The target is the terminal repeat-encoded protein.

Target sequence, possibly one domain of the protein: MIKERITNILKRMTFEYFKVTEIDNNLPDMVEAEITNMITKQKHYIYFPYDMLERWYSYQNLKYNLVKEYILNNISEDYYSLKEDVWSNK

Starting antibody Fv, numbered sequentially along each chain: VH: QVQLVQSGAEVKKPGASVKVSCKASGYIFTFHVFVWVRQAPGQGLEWMGDLYLLYDEIFYSENFKGRVTMTRDTSTSTVYMELSSLRSEDTAVYYCARDLEYLGAISHWGQGTLVTVSS VL: DIQMTQSPSSLSASVGDRVTITCQASQDIYSRLSWYQQKPGKAPKLLIYYAKRLKDGVPSRFSGSGSGQDYTLTISSLQPEDFATYYCLQGRGTPRTFGQGTKLEIK

Structure prediction before any mutation:
């Protein structure tokens, strides 16, 4: 079931400086993930509509790395800005 | 800070073609969906087509009947829209844009490219 | 194709007024509706997506509601910068279809 697949992937997902802090899989046609910048505490809400996931699954398997790439795309400004600041301070 | 930067305004004669470029700043992800929308003077917004990078699929509006070609160059982070067989009613501002998380919403818009078709 | 009927086509209002704009789809669009603000000479700006989710940075006086075929944008207390043209967009199906727009003017 696509809902269970995406939920299980999100539960084990990890990032440098960011964390999946909440998962809402009770919305009518999607899963919502809360991604928190653990440095600034800024929150990002990332959406996984079931029709997108079904088409995604039919094209290629629903894999951890593709889900991670999708999330990184949607938080990219915060993610890359934070990494630049960390590099500059070292 | 501009995320989608379009090529400059164009003046064309009827029957010609125009190719509008749209350079996306930063990293292009597999999941980007690019959208083209136009707006004739004093008129509303008209969807022209979608380019899905994940599937390498393109969906064109039937209103343009094969006059529109959308292409990409991922090495330069640039997408293109070409409209052929121009007519005076094709005078419009042409926007490139990006979809928000496959929700069918448009999160970012380019600055627009005015294409004027006059005899 | 999914038709979008937006109303009203124009509206005059004063600063501080509560304003509502509606969009009706010809079939269920499963909340795949977004709202845009456009000022003259500028590109549209996303306000609300998935019917009721506020885009980051958009003032909280903007809200969206509805489901199925009927959707509403509300501005709770109109500000001078809110005078613009507003559009809805359904993104459930291809072709994507915009409403006709609502021009919000100063009374």

All structures and effects described here come from computational prediction, and none has been confirmed by experiment.

## Step 1: H:Y55E and H:E57D

The prefixes H: and L: mark the antibody's heavy and light chains, and unprefixed residues belong to the target. In CDR-H2, H:Tyr55 rests against Arg55 and Tyr59, while H:Glu57 forms a salt bridge with Arg55.

With both substitutions, the design scores level with the start, which remains the template, the best design so far. H:Glu55 takes over the salt bridge and hydrogen-bonds to Trp56, but the shorter H:Asp57 only grazes Arg55. Gains and losses appear to cancel.

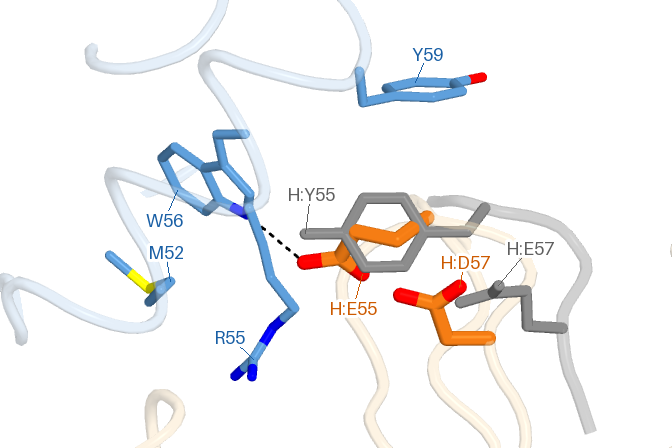
H:Y55E and H:E57D near Arg55, Trp56 and Tyr59, with old side chains in gray, new ones in orange and target residues in blue. In every panel, a dashed line is a polar contact in that particular model; a bond that most other predictions lack is treated as absent in the text.

## Step 2: H:Y27N and L:R32K

H:Tyr27 in CDR-H1 brushes Glu69, and L:Arg32 in CDR-L1 makes salt bridges with Asp29 and Asp51.

The variant is a poorer predicted binder and is dropped. Its placement on the target is uncertain. Lysine keeps the charge but may bridge two carboxylates less readily than arginine, although either substitution could be responsible.

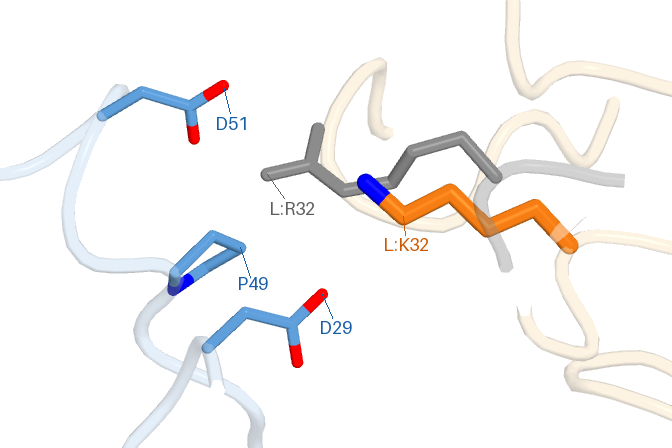
L:R32K beside Asp29, Pro49 and Asp51.

## Step 3: H:F31Y and L:Y30E

H:Phe31 in CDR-H1 sits among the helical residues Trp56, Leu66, Glu69 and Tyr70. L:Tyr30 in CDR-L1 has marginal contact with Asp29.

This pair scores below the template, and no reliable binding mode emerges. A glutamate near Asp29 could be repelled, but its effect cannot be separated from that of the added hydroxyl.

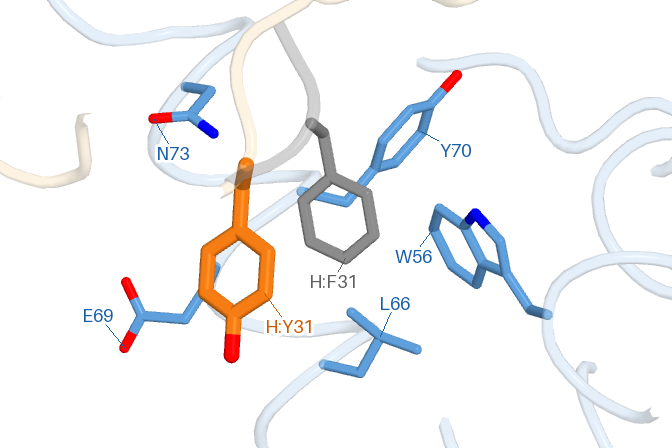
H:F31Y among Trp56, Leu66, Glu69, Tyr70 and Asn73.

## Step 4: L:R32W

Tryptophan replaces the arginine that pairs with Asp29 and Asp51.

The substitution is predicted to weaken binding and is not kept. The complex is poorly defined, which suggests that this template depends on the two salt bridges.

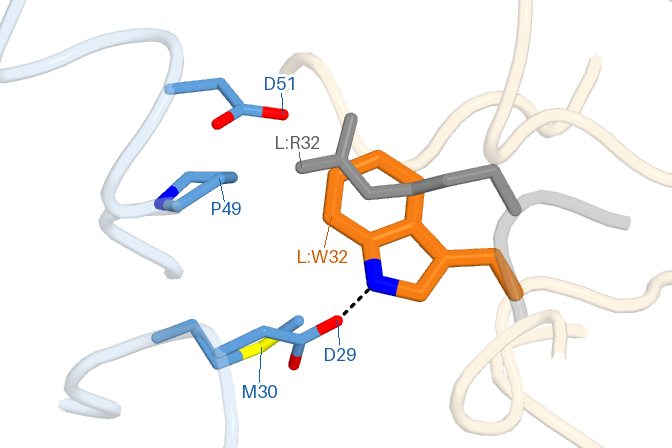
L:R32W with Asp29, Met30, Pro49 and Asp51.

## Step 5: L:R92P

L:Arg92 in CDR-L3 has no consistent contact with the target.

By the model, the proline variant is less likely to bind, so the template stands. It has no dependable pose, and contacts do not explain the loss. Proline may distort the loop, or the charge may matter at a distance.

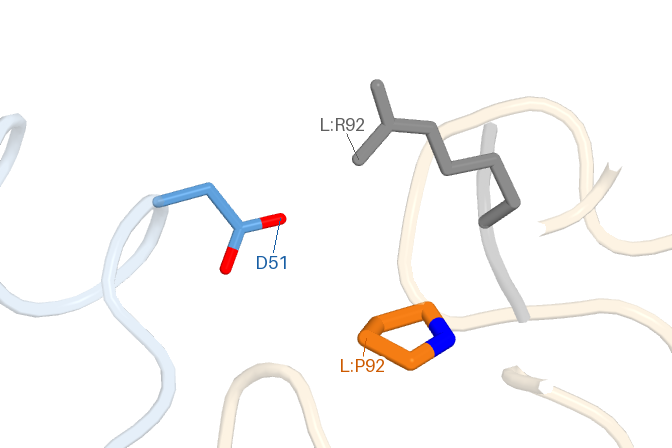
L:R92P near Asp51, with the variant laid onto the template's pose.

## Step 6: H:E101N

H:Glu101 in CDR-H3 lies against Ile46, Tyr70 and Asn74. It hydrogen-bonds to the backbone of Tyr47 and, through its own backbone, to Tyr70.

The asparagine variant scores above the template and replaces it. Of those contacts, only the backbone bond to Tyr70 remains, so added contact at this position is not the explanation. A neutral amide is probably easier to bury here than a carboxylate with no positive partner.

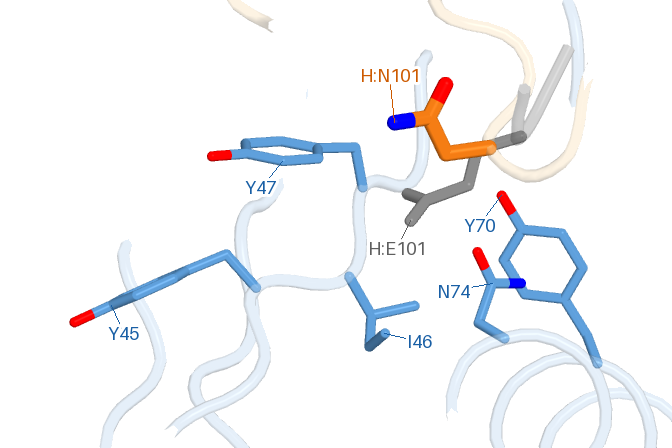
H:E101N among Tyr45, Ile46, Tyr47, Tyr70 and Asn74.

## Step 7: L:R32W

In the new template, L:Arg32 touches Met30 and Pro49 as well as pairing with Asp29 and Asp51.

Tryptophan is again expected to give a weaker binder and is set aside. The indole keeps the contacts with Met30 and Pro49 but makes no polar bond, which in this setting seems too little to replace the salt bridges.

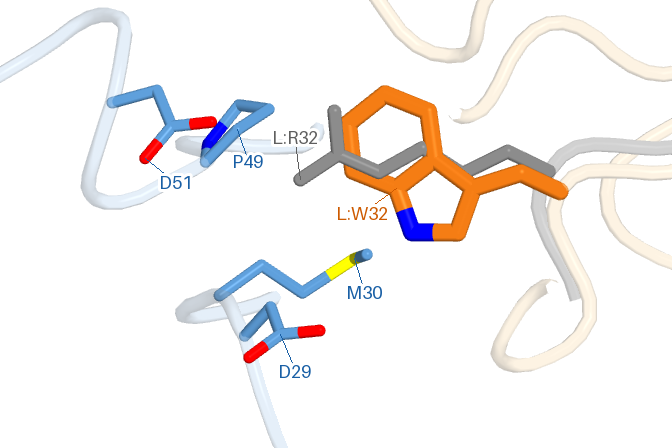
L:R32W beside Asp29, Met30, Pro49 and Asp51.

## Step 8: H:F31Y

This time the hydroxyl is added alone, to the ring that contacts Trp56, Leu66, Glu69 and Tyr70.

Predicted binding is essentially unchanged, and phenylalanine stays. H:Tyr31 keeps Trp56 and Leu66 and exchanges the other two for a hydrogen bond to Gln60, apparently an even trade. This casts suspicion on L:Y30E in step 3, though the templates differ.

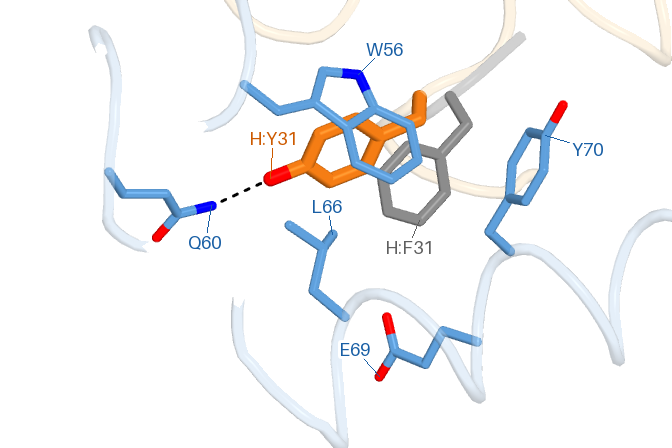
H:F31Y with Trp56, Gln60, Leu66, Glu69 and Tyr70.

## Step 9: H:G104I

H:Gly104 in CDR-H3 has no side chain and no lasting contact with the target.

Isoleucine makes a better predicted binder and is carried forward. It settles against Met30 and Tyr47, displacing H:Leu103 from both, while the framework residue L:Tyr49 gains contact with Tyr45. The hydrophobic face of these target strands is probably better covered from position 104.

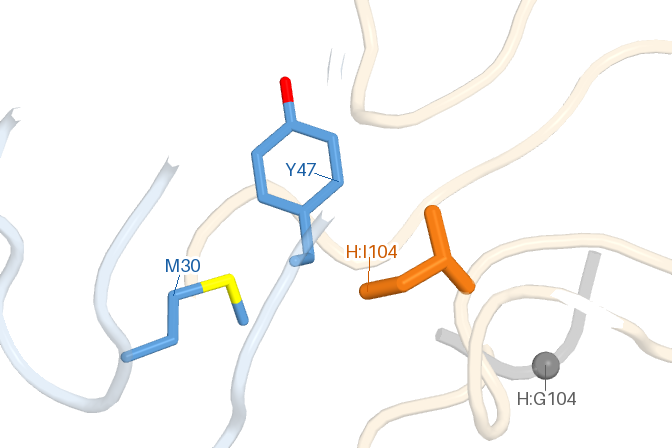
H:G104I against Met30 and Tyr47.

## Step 10: H:L100P

H:Leu100 in CDR-H3 engages Asn74 through a backbone hydrogen bond.

The proline variant scores about the same as the template and is not adopted. Its backbone bonds to both Asn73 and Asn74, but H:His32 loses its packing against Asn73. Since the main chain supplies the bonding, the side chain may matter little.

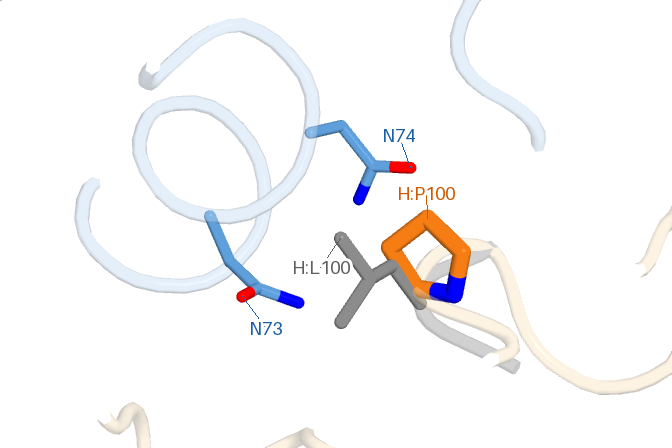
H:L100P next to Asn73 and Asn74.

## Step 11: L:R32L and L:R53N

L:Arg32 pairs with Asp29 and Asp51 and touches Met30 and Pro49. L:Arg53 in CDR-L2 forms a salt bridge with Glu32, lies on Tyr45 and hydrogen-bonds to Tyr47.

The variant scores far below the template and is discarded. L:Leu32 retains only Met30, and L:Asn53 keeps both tyrosines but loses Glu32. Removing the salt bridges to all three acidic residues at once is the likely cause, with each substitution's share unknown.

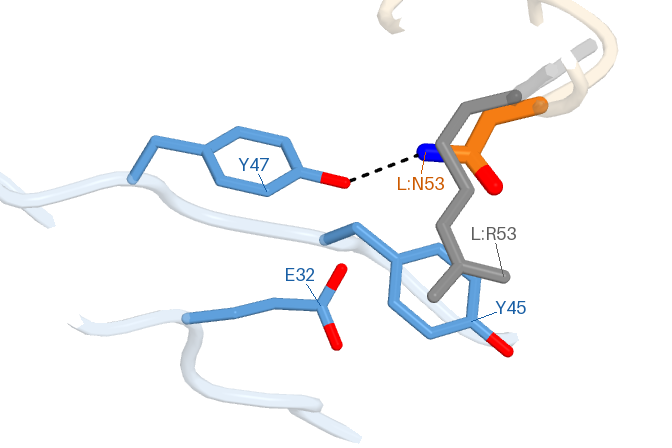
L:R53N with Glu32, Tyr45 and Tyr47.

## Step 12: H:H32D and H:L103R

H:His32 in CDR-H1 touches and hydrogen-bonds to Asn73, whereas H:Leu103 no longer has a stable contact.

Together the substitutions are predicted to strengthen binding, and both enter the template. H:Asp32 keeps the bond to Asn73, and H:Arg98 adds another, but H:Arg103 finds no steady partner. The benefit may come from better bonding around Asn73 or from replacing an idle hydrophobic side chain, and neither substitution can be credited alone.

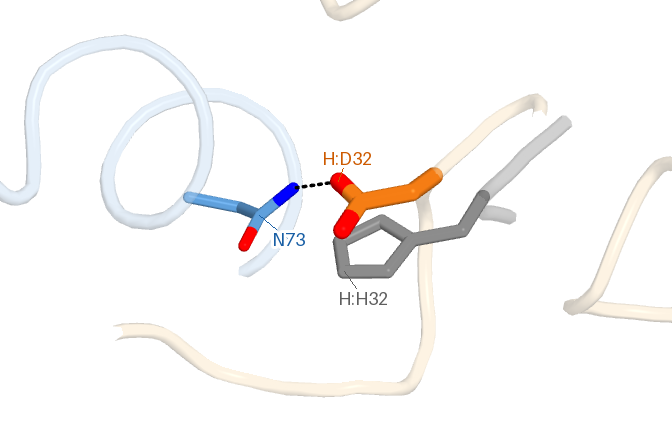
H:H32D beside Asn73.

## Step 13: L:Y30W

L:Tyr30 now lies against the target's loop residues Pro28 and Asp29.

The tryptophan variant is a poorer predicted binder, so tyrosine remains. The larger ring touches the same two residues, while across the interface H:Arg98 and H:Asn101 lose their hydrogen bonds to Asn73 and Asn74. A small shift of the whole antibody may be responsible.

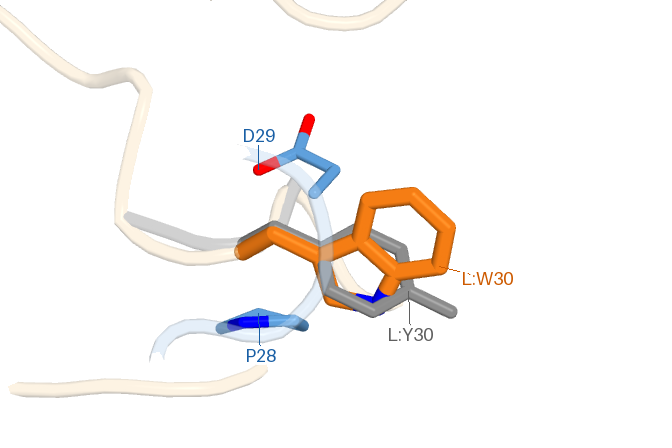
L:Y30W against Pro28 and Asp29.

## Step 14: H:T30I and L:R32W

H:Thr30 in CDR-H1 makes no regular contact. L:Arg32 still pairs with Asp29 and Asp51 and touches Met30 and Pro49.

This combination is expected to be a stronger binder and becomes the template. L:Trp32 keeps Met30 and Pro49 and, unlike in step 7, hydrogen-bonds to Asp29. H:Ile30 only just reaches Tyr59, but its neighbor H:Phe29 gains contact with Glu69, Tyr70 and Asn73. Tryptophan scored below arginine twice before, so the gain may come from H:T30I, or the intervening substitutions may have made the indole fit better.

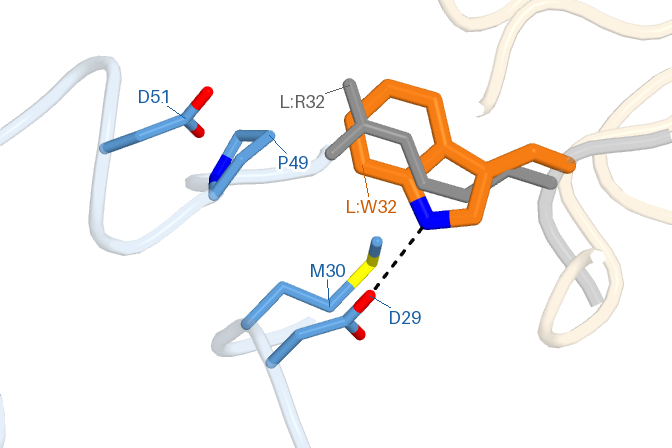
L:R32W among Asp29, Met30, Pro49 and Asp51.

## Step 15: H:I28K and L:Y30W

H:Ile28 in CDR-H1 has no persistent contact, and L:Tyr30 rests on Pro28.

The pair is less likely to bind, by the model, and is not retained. H:Lys28 skims Asn73 and L:Trp30 stays on Pro28, but H:Phe29 loses Glu69, Tyr70 and Asn73. A rearrangement of CDR-H1 plausibly accounts for the decline.

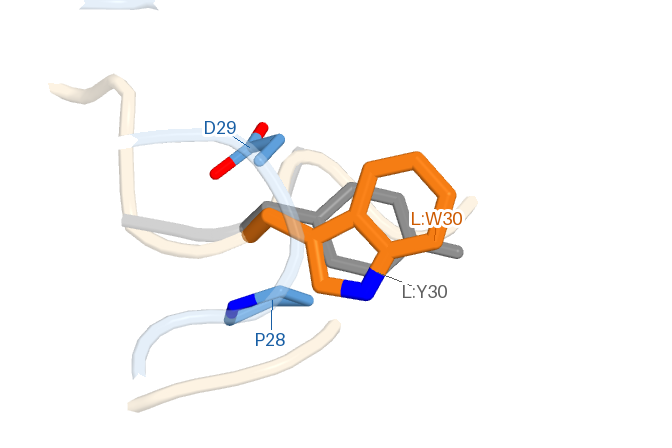
L:Y30W near Pro28 and Asp29.

## Step 16: L:Y30W

The tyrosine on Pro28 is replaced alone, with H:Ile28 left in place.

The variant scores on a par with the template, which is kept. L:Trp30 moves from Pro28 to Asp29, to no apparent advantage. The decline in step 15 therefore probably stems from H:I28K, alone or in combination.

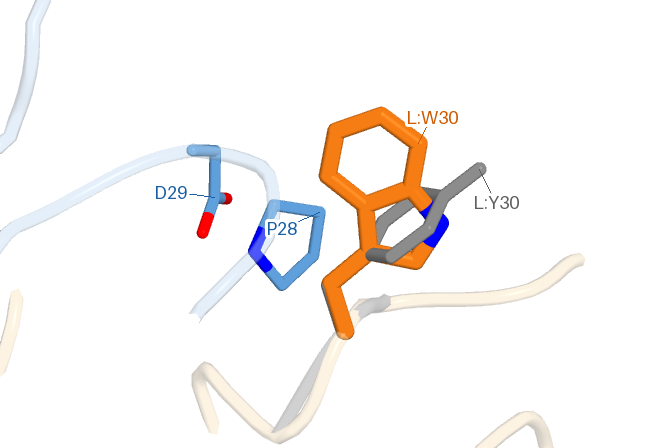
L:Y30W beside Pro28 and Asp29.

## The final design

The best design is that of step 14, carrying H:T30I, H:H32D, H:E101N, H:L103R, H:G104I and L:R32W. It scores far above the start, and its interface is predicted with confidence.

Final sequence: VH: QVQLVQSGAEVKKPGASVKVSCKASGYIFIFDVFVWVRQAPGQGLEWMGDLYLLYDEIFYSENFKGRVTMTRDTSTSTVYMELSSLRSEDTAVYYCARDLNYRIAISHWGQGTLVTVSS VL: DIQMTQSPSSLSASVGDRVTITCQASQDIYSWLSWYQQKPGKAPKLLIYYAKRLKDGVPSRFSGSGSGQDYTLTISSLQPEDFATYYCLQGRGTPRTFGQGTKLEIK

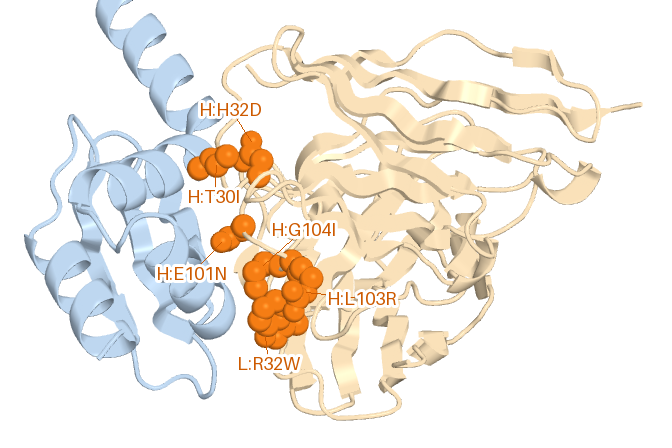
The final complex, with the target in pale blue, the binder in pale orange and side chains that differ from the start as orange spheres.

## What the target favors

On the target's helices, the predictions favor aromatic rings at H:29 and H:31, covering Trp56, Tyr59, Glu69 and Tyr70. They also favor an acidic partner for Arg55, supplied by H:Glu57, and hydrogen bonds to Asn73 and Asn74 from H:Asp32 and the H:100 backbone. CDR-H3 does best with a neutral amide at H:101 between Tyr47 and Tyr70, and a hydrophobic side chain at H:104 on Tyr47. H:Tyr102, never varied, covers Pro49, Asp51 and Met52.

In the light chain, L:Tyr49 and L:Tyr50 cover the strand surface, while L:Arg53 and L:Arg92 pair with Glu32 and Asp29. L:32 appears to need a long side chain that covers Met30 and Pro49 and bonds to Asp29. Arginine does so in the earlier templates, and tryptophan only in the final setting.

The predictions argue against glutamate at H:101, proline at L:92 and removing the arginines at L:32 and L:53 together. Tryptophan at L:30 brings no predicted gain, and lysine at H:28 and glutamate at L:30 are suspect, though each was tried only in a pair.